The target is Lysozyme inhibitor LprI N-terminal domain-containing protein, from Fluviicola.

Target sequence: MISRIVFLLIIFQGSYSFSQISDSEMESLKVKWRIDLAKQANELVTKKTKQEQVSVFSDSVQRLFLKDTFIVENLLRKQLDKESSNLGINKANLACSSEYEKLVQKYYEILSAKMKDDDRELLVSWHQEWKKLMDTERVLIGKFMQETYTGGGSIHSIQYTNRLMMQQKNHLLTLIDYLTHMN

Starting minibinder: MKSSEEIYFELLRLIEEKNFKNIEDAQKFVKDFLKKKLDNGELSPEEVLIHNEVFQVIIEDRYGKR

Modelled complex:
Amino acid sequence: MISRIVFLLIIFQGSYSFSQISDSEMESLKVKWRIDLAKQANELVTKKTKQEQVSVFSDSVQRLFLKDTFIVENLLRKQLDKESSNLGINKANLACSSEYEKLVQKYYEILSAKMKDDDRELLVSWHQEWKKLMDTERVLIGKFMQETYTGGGSIHSIQYTNRLMMQQKNHLLTLIDYLTHMN
Amino acid sequence: MKSSEEIYFELLRLIEEKNFKNIEDAQKFVKDFLKKKLDNGELSPEEVLIHNEVFQVIIEDRYGKR
């Protein structure tokens, strides 16, 4: 009798209680998750077989890219599992966008080192112009979020934080495409 | 104060200027350079991790067997 009532109450309270954690608690979890995910990512890339037609350089970049994206995508999934409210989704999208921004910088640096000195200035200029374009697009997206265009609401902020993340992912994929076709 | 990118290009230029005998000497140089930047506050721990991974690829490409 008492055990059935307690069981039902635990189920309902458990569902609501488990969706709320502090930012400090989230960051502590992400530190622990990153350590474990890095171990899993290393196992994954060790099992990857080098394809005969792929240069050593391209294979190395592909292994690093596999590791990096495994960690970032699984951190996003784990964060969303802990906080799935609209605010939680926005926080997760922005954190993931920041992770992809670091990857964009990493692979841009690898590409710049692979280029000859004379050609490198063109890459630097191209990357700076992309950043300027993204900054302009962020302002434009901010205008689209205004009540004038959307009528307001929290779903539009999720669409916009997702677009910010995709800016980084798309540029990263362009950098990887260039890198993986090099010797 | 130099940005993380400026520090990256500084290290890249030094690697290109120095003619290391082997990969181990290049790896040690990069490790020591980045540790100094970390210790004096010019790079964050995250920036050091990123640059260290980048220069592992660069050094393996330039000094490793193909």
């Amino acid at each position: 009798m008492i055990s059935r009532i307690v069981f039902l109450l635990i189920i309902f309270q458990g569902s609501y209680s488990f969706s709320q954690i502090s930012d400090s608690e989230m960051e502590s979890l992400k530190v622990k998750w990153r350590i474990d995910l890095a171990k899993q990512a290393n196992e994954l890339v060790t099992k990857k077989t080098k394809q005969e037609q792929v240069s050593v350089f391209s294979d190395s970049v592909q292994r690093l890219f596999l590791k990096d994206t495994f960690i970032v995508e699984n951190l996003l999934r784990k964060q969303l599992d802990k906080e799935s409210s609209n605010l939680g989704i926005n926080k997760a999208n922005l954190a993931c966008s920041s992770e992809y921004e670091k990857l964009v910088q990493k692979y841009y640096e690898i590409l710049s080192a692979k280029m000859k000195d004379d050609d490198r200035e063109l890459l630097v200029s191209w990357h700076q112009e992309w950043k300027k374009l993204m900054d302009t697009e962020r302002v434009l997206i901010g205008k689209f979020m205004q009540e004038t265009y959307t009528g307001g609401g929290s779903i539009h902020s999720i669409q916009y934080t997702n677009r910010l993340m995709m800016q980084q992912k798309n540029h990263l994929l362009t950098l990887i495409d260039y890198l993986t076709h090099m010797n | 104060m130099k940005s993380s990118e400026e520090i990256y290009f500084e290290l890249l230029r030094l690697i290109e200027e120095k003619n290391f005998k082997n990969i181990e000497d290049a790896q040690k140089f990069v490790k020591d350079f980045l540790k100094k930047k970390l210790d004096n506050g010019e790079l964050s721990p995250e920036e050091v991790l990123i640059h260290n991974e980048v220069f592992q690829v660069i050094i393996e490409d330039r000094y490793g067997k193909r």

All structures and binding effects described here are predicted by computation, and none has been measured.

## Mutant 1: F9→E/E53→K

With F9→E/E53→K, the binder ranks far worse than the starting design, our first baseline. Binder E53 forms a salt bridge with target K106, while F9 only grazes the target. A lysine at 53 would relieve a like-charge pairing with target D68 but probably repel K106. The mutant cannot be placed reliably, and either mutation could be responsible.

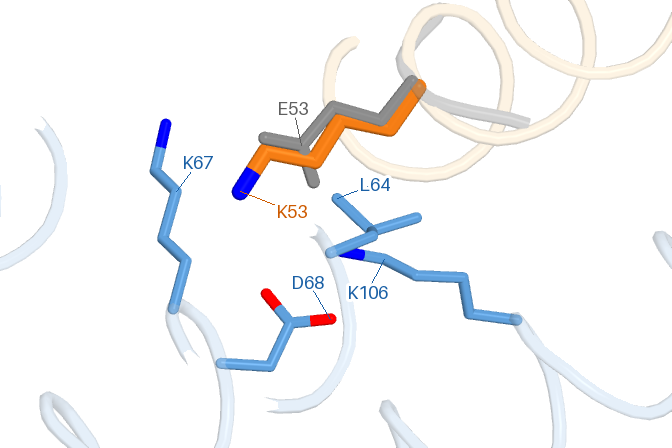
E53→K overlaid on the baseline pose, with the old side chain in gray, the new one in orange and target L64, K67, D68 and K106 in blue. Throughout, dashed lines are the polar contacts of just the one model drawn; the text counts only contacts that most of the models share.

## Mutant 2: Y8→E/E53→R

The calculation strongly disfavors Y8→E/E53→R. In the baseline, binder Y8 rests against target E109 and hydrogen bonds to S112 and the backbone of E109 and A113. Glutamate would bring a negative charge toward E109, while arginine at 53 would face the target's positive K106. Both conflicts are plausible, but no dependable pose emerges to confirm them.

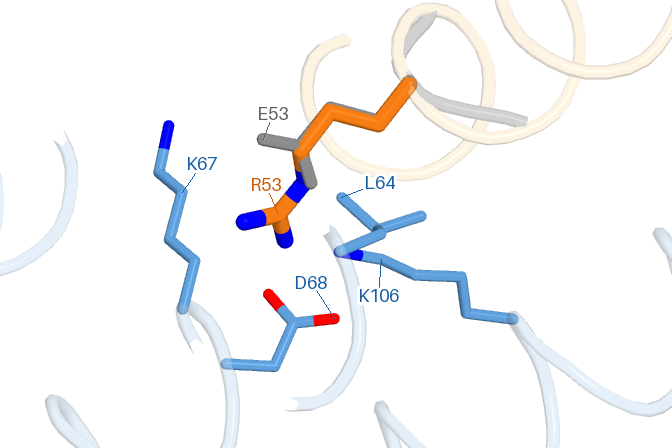
E53→R overlaid on the baseline pose, near target L64, K67, D68 and K106.

## Mutant 3: E16→K/D61→H

Predicted binding is much weaker with E16→K/D61→H. Each mutation removes the acidic half of a salt bridge: binder E16 pairs with target R120, and binder D61 with target K114. Any attraction between the new lysine and nearby target D117 appears not to compensate, although the mutant's position is too uncertain to read its contacts.

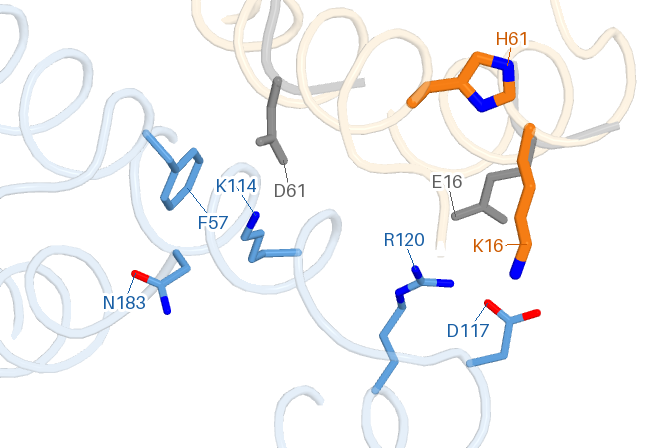
E16→K/D61→H superimposed on the baseline pose, with target F57, K114, D117 and R120.

## Mutant 4: D61→H

On its own, D61→H also ranks far worse. The binder's aspartate lies against target F57 as well as pairing with K114, and a bulkier, mostly neutral histidine cannot supply that charge pairing. The model finds no convincing placement for the mutant. This mutation could account for the previous result, leaving the effect of E16→K unknown.

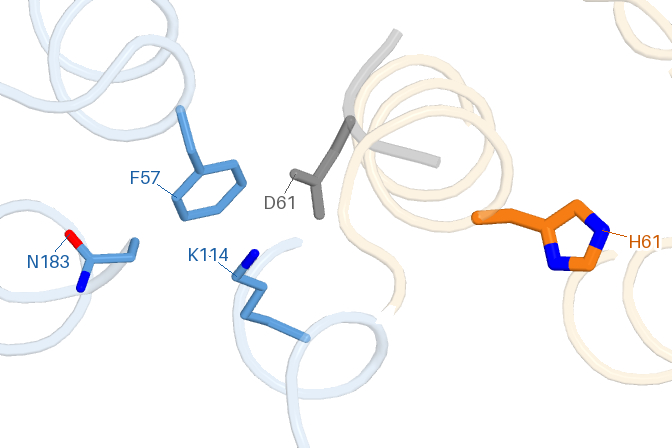
D61→H superimposed on the baseline pose, beside target F57, K114 and N183.

## Mutant 5: L11→A

Predicted affinity is higher with L11→A, which becomes the baseline. Neither leucine nor alanine makes a lasting target contact here. Nearby, binder F9 gains contact with target V124 and binder L12 with target R120, while Y8 loses its hydrogen bond to the target's A113 backbone. The smaller side chain may let the binder's first helix settle differently.

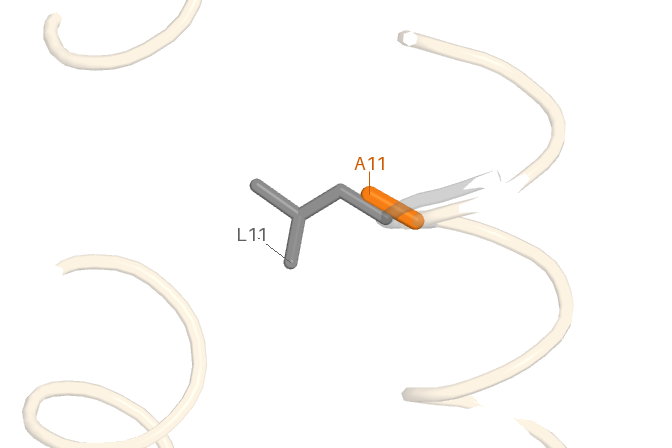
L11→A, with no target residue close enough to draw.

## Mutant 6: Y8→R/D61→F

The pair Y8→R/D61→F ranks far worse than the new baseline. The binder adopts a different pose, in which Y8's hydrogen bonds give way to an arginine close to the target's similarly charged R77. Binder F61 finds no consistent partner, whereas aspartate pairs with target K114. Either loss might be enough to displace the binder.

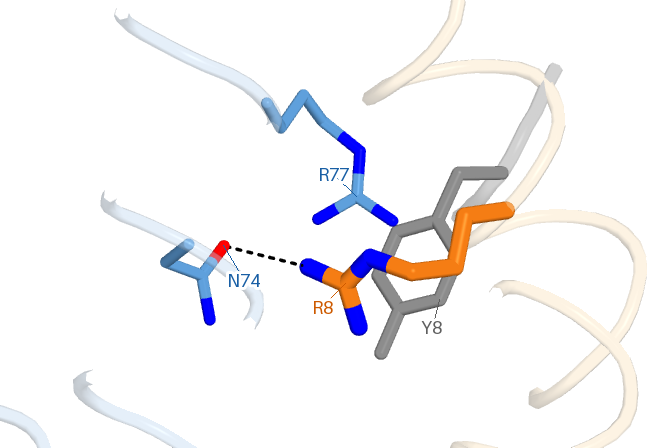
Y8→R near target N74 and R77, with the old binder overlaid on the new pose.

## Mutant 7: E47→Q

E47→Q is favored by the calculation and joins L11→A in the baseline. The mutation removes a negative charge from the binder's third helix with little change in shape. Neither side chain steadily touches the target, so the contacts do not explain the gain.

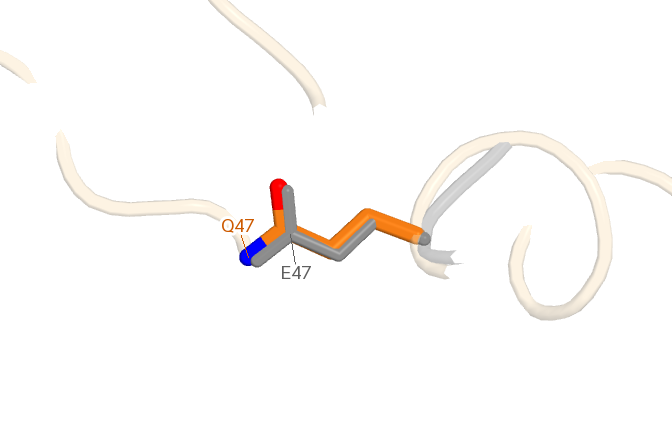
E47→Q, with no target residue within drawing range.

## Mutant 8: Y8→E

Y8→E alone makes predicted binding far weaker. It removes the binder ring that lies against target E109, along with a side chain suited to hydrogen bonding around S112 and the E109 backbone. The resulting pose is unreliable, but lost packing and repulsion from E109 are reasonable explanations. Unlike mutant 2, this result isolates position 8.

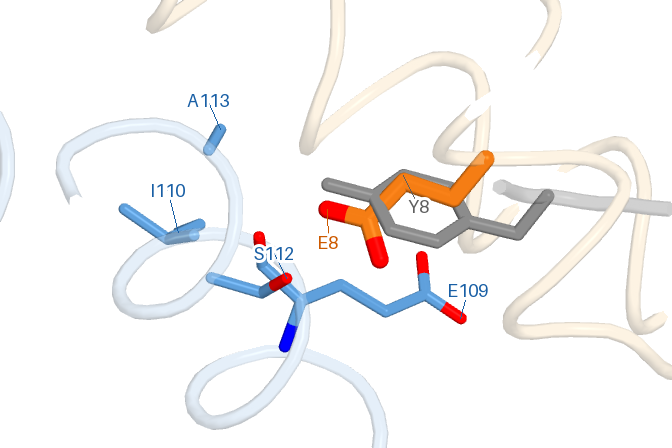
Y8→E with target E109, I110, S112 and A113.

## Mutant 9: E5→L/Y8→N

Predicted affinity is much lower for E5→L/Y8→N. Baseline E5 touches and hydrogen bonds to target Y108. In the mutant the pose shifts, with binder L5 leaning on target E109 and binder N8 and S4 hydrogen bonding to it. The salt bridge from E16 to target R120 disappears, as does F9's contact with target V124. The new hydrogen bonds seem a poor exchange for the original arrangement.

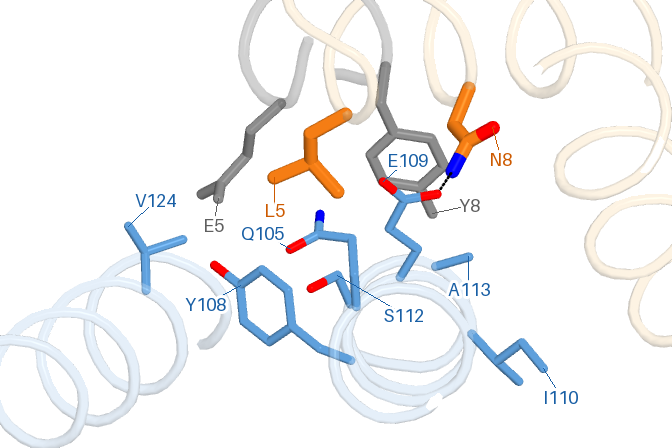
E5→L/Y8→N among target residues including Y108, E109 and S112.

## Mutant 10: E5→S/F9→E

E5→S/F9→E is heavily disfavored by the calculation. Neither new residue keeps a regular target contact. Serine is probably too short to reach target Y108, and glutamate looks a poor substitute for a ring lying against target S112, R120 and V124. Binder Y8 also loses its bond to S112, and binder E16 its bridge to R120. The two mutations' effects cannot be separated.

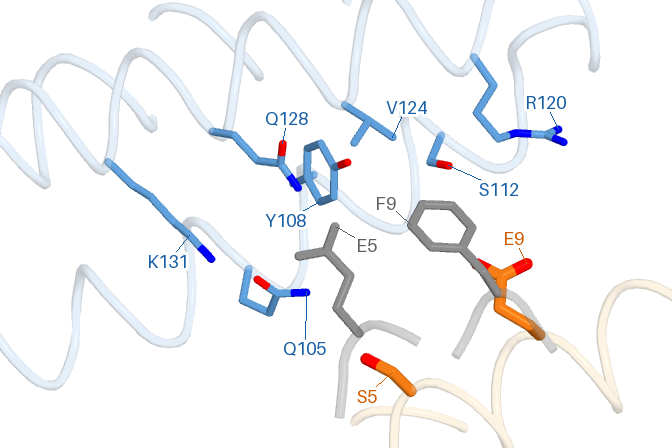
E5→S/F9→E with target residues including Y108, S112, R120 and V124.

## Mutant 11: D61→H

In the baseline carrying L11→A/E47→Q, D61→H again ranks far worse. Binder D61 still touches target F57 and pairs with K114 in this baseline, and histidine again leaves the pose unresolved. The same result in two backgrounds strengthens the case for an acid here.

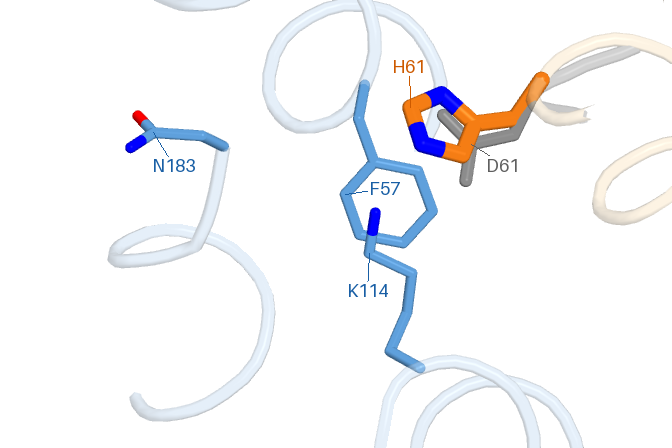
D61→H laid over the baseline pose, with target F57, K114 and N183.

## Mutant 12: V57→A

With V57→A, predicted binding is much weaker. The binder's valine makes a hydrophobic contact with target I110. Alanine lacks its two branching methyl groups and would probably leave a gap, though the mutant's placement is too uncertain to show one.

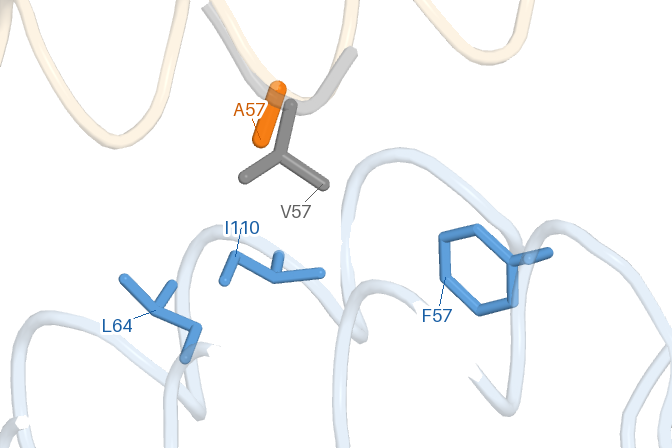
V57→A laid over the baseline pose, near target F57, L64 and I110.

## Mutant 13: E16→Y

E16→Y ranks worse, though by less than the earlier losses. The binder trades its salt bridge with target R120 for a hydrogen bond to the target's A113 backbone, and no longer holds a negative charge near target D117. The bridge appears to be worth more than those compensations, although contacts elsewhere change too.

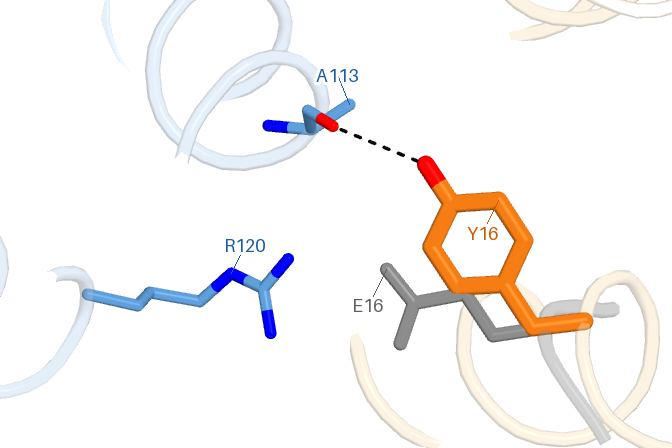
E16→Y beside target A113 and R120.

## Mutant 14: F9→R/V57→I

Combining F9→R/V57→I gives much lower predicted affinity. Binder I57 keeps valine's contact with target I110 and also reaches F57, V61 and L64. Binder R9, however, only brushes the patch that phenylalanine covers, and Y8 loses its bond to target S112. Replacing the ring with a positive charge near target R120 is a likely cost, but isoleucine is not tested alone.

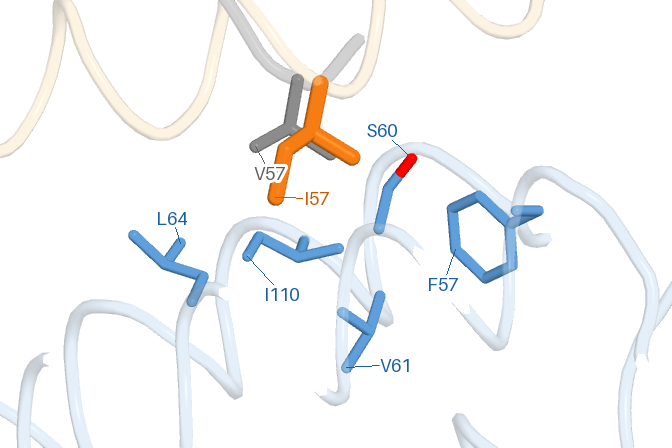
V57→I with target F57, S60, V61, L64 and I110.

## Mutant 15: R13→K/H51→K

Predicted binding is stronger with R13→K/H51→K, and both mutations enter the baseline. Where binder H51 hydrogen bonds to target E109, the positively charged lysine forms a salt bridge. Binder E5 gains a hydrogen bond to target Q105 and binder E53 a bridge to target K67, although binder E46 now sits near the target's acidic E99. Position 13 has no lasting target contact either way, so K51 is the likelier contributor, but no mutant isolates it.

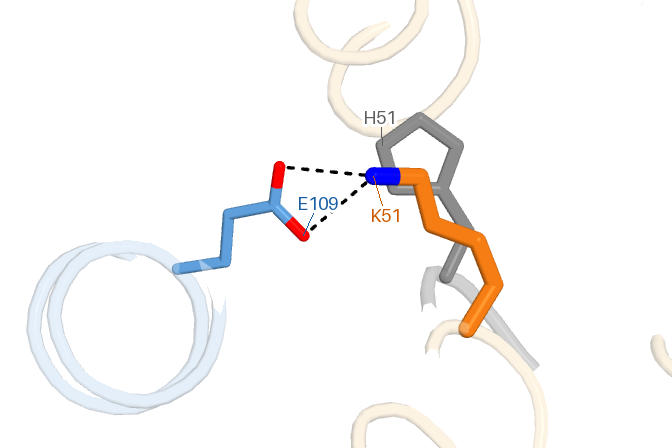
H51→K next to target E109.

## Mutant 16: E53→Q/I58→L

E53→Q/I58→L ranks far worse than this baseline. Binder Q53 still touches target L64, but a hydrogen bond to K106 replaces the salt bridges to K67 and K106. Binder L58 keeps contact with target A113 and adds K114. The pose shifts, and binder E5 loses contacts with target Q105, Y108 and K131. The missing charge, the altered branching at 58, or both could be responsible.

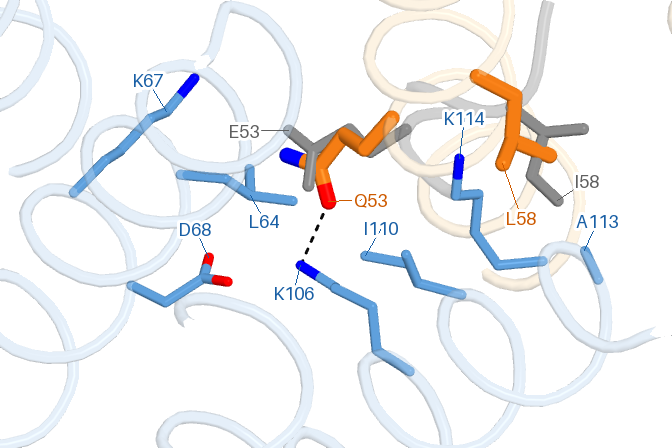
E53→Q/I58→L with target residues including K67, K106, A113 and K114.

## Mutant 17: E5→L/I50→R

The calculation strongly disfavors E5→L/I50→R. Leucine cannot reproduce binder E5's hydrogen bonds to target Q105 and Y108 or its salt bridge to K131, and it settles against target E109 and S112 in a shifted pose. Binder Y8 exchanges its usual hydrogen bonds for one to the E109 side chain. Binder R50 touches target K106 as isoleucine does, but brings a like charge, so both mutations may contribute.

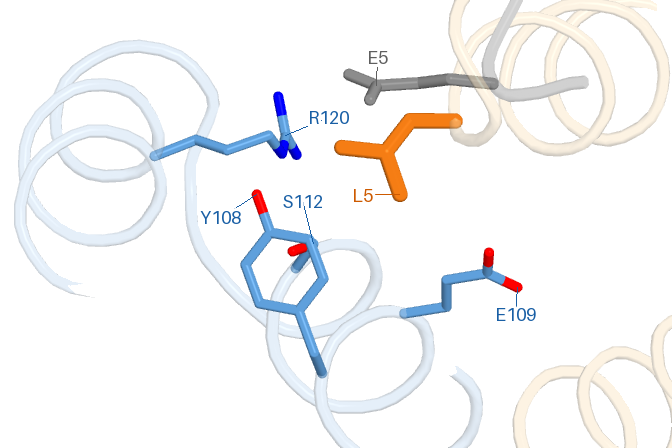
E5→L near target Y108, E109, S112 and R120, with the old binder overlaid on the new pose.

## What the predictions favor

The best design is mutant 15, carrying L11→A/R13→K/E47→Q/H51→K. It ranks far better than the start, and its interface is predicted with confidence.

Final sequence: MKSSEEIYFEALKLIEEKNFKNIEDAQKFVKDFLKKKLDNGELSPEQVLIKNEVFQVIIEDRYGKR

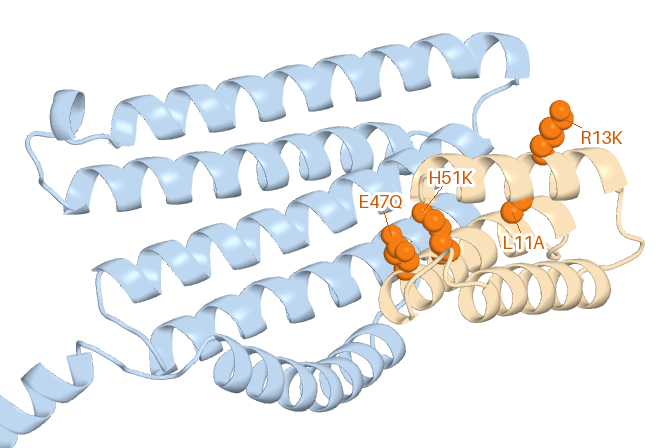
The final complex, with the target in pale blue, the binder in pale orange and side chains that differ from the start as orange spheres.

On the binder's first helix, the predictions favor two aromatic rings flanked by acids. Y8 packs and hydrogen bonds around target E109 and S112, while F9 covers target S112, R120 and V124. Binder E5 reaches target Q105, Y108 and K131, and binder E16 pairs with R120. Single mutations support Y8 and E16, whereas the evidence for E5 and F9 comes from double mutants.

On the third helix, they favor a hydrophobic strip bordered by complementary charges. Binder I50, V54, V57 and I58 lie along target K106, I110, F57 and A113, with valine strongly preferred to alanine at binder position 57. The acids E46, E53 and D61 meet the target's lysines, and the pairing of D61 with target K114 has the firmest support. Lysine appears to suit binder position 51, opposite target E109.

The calculations argue against charged replacements for the binder's rings at 8 and 9, against shrinking V57, and against removing the acids at 5, 16, 53 and 61, even where a target acid lies nearby. They also favor alanine at 11 and glutamine at 47, so positions outside the contact surface deserve attention too.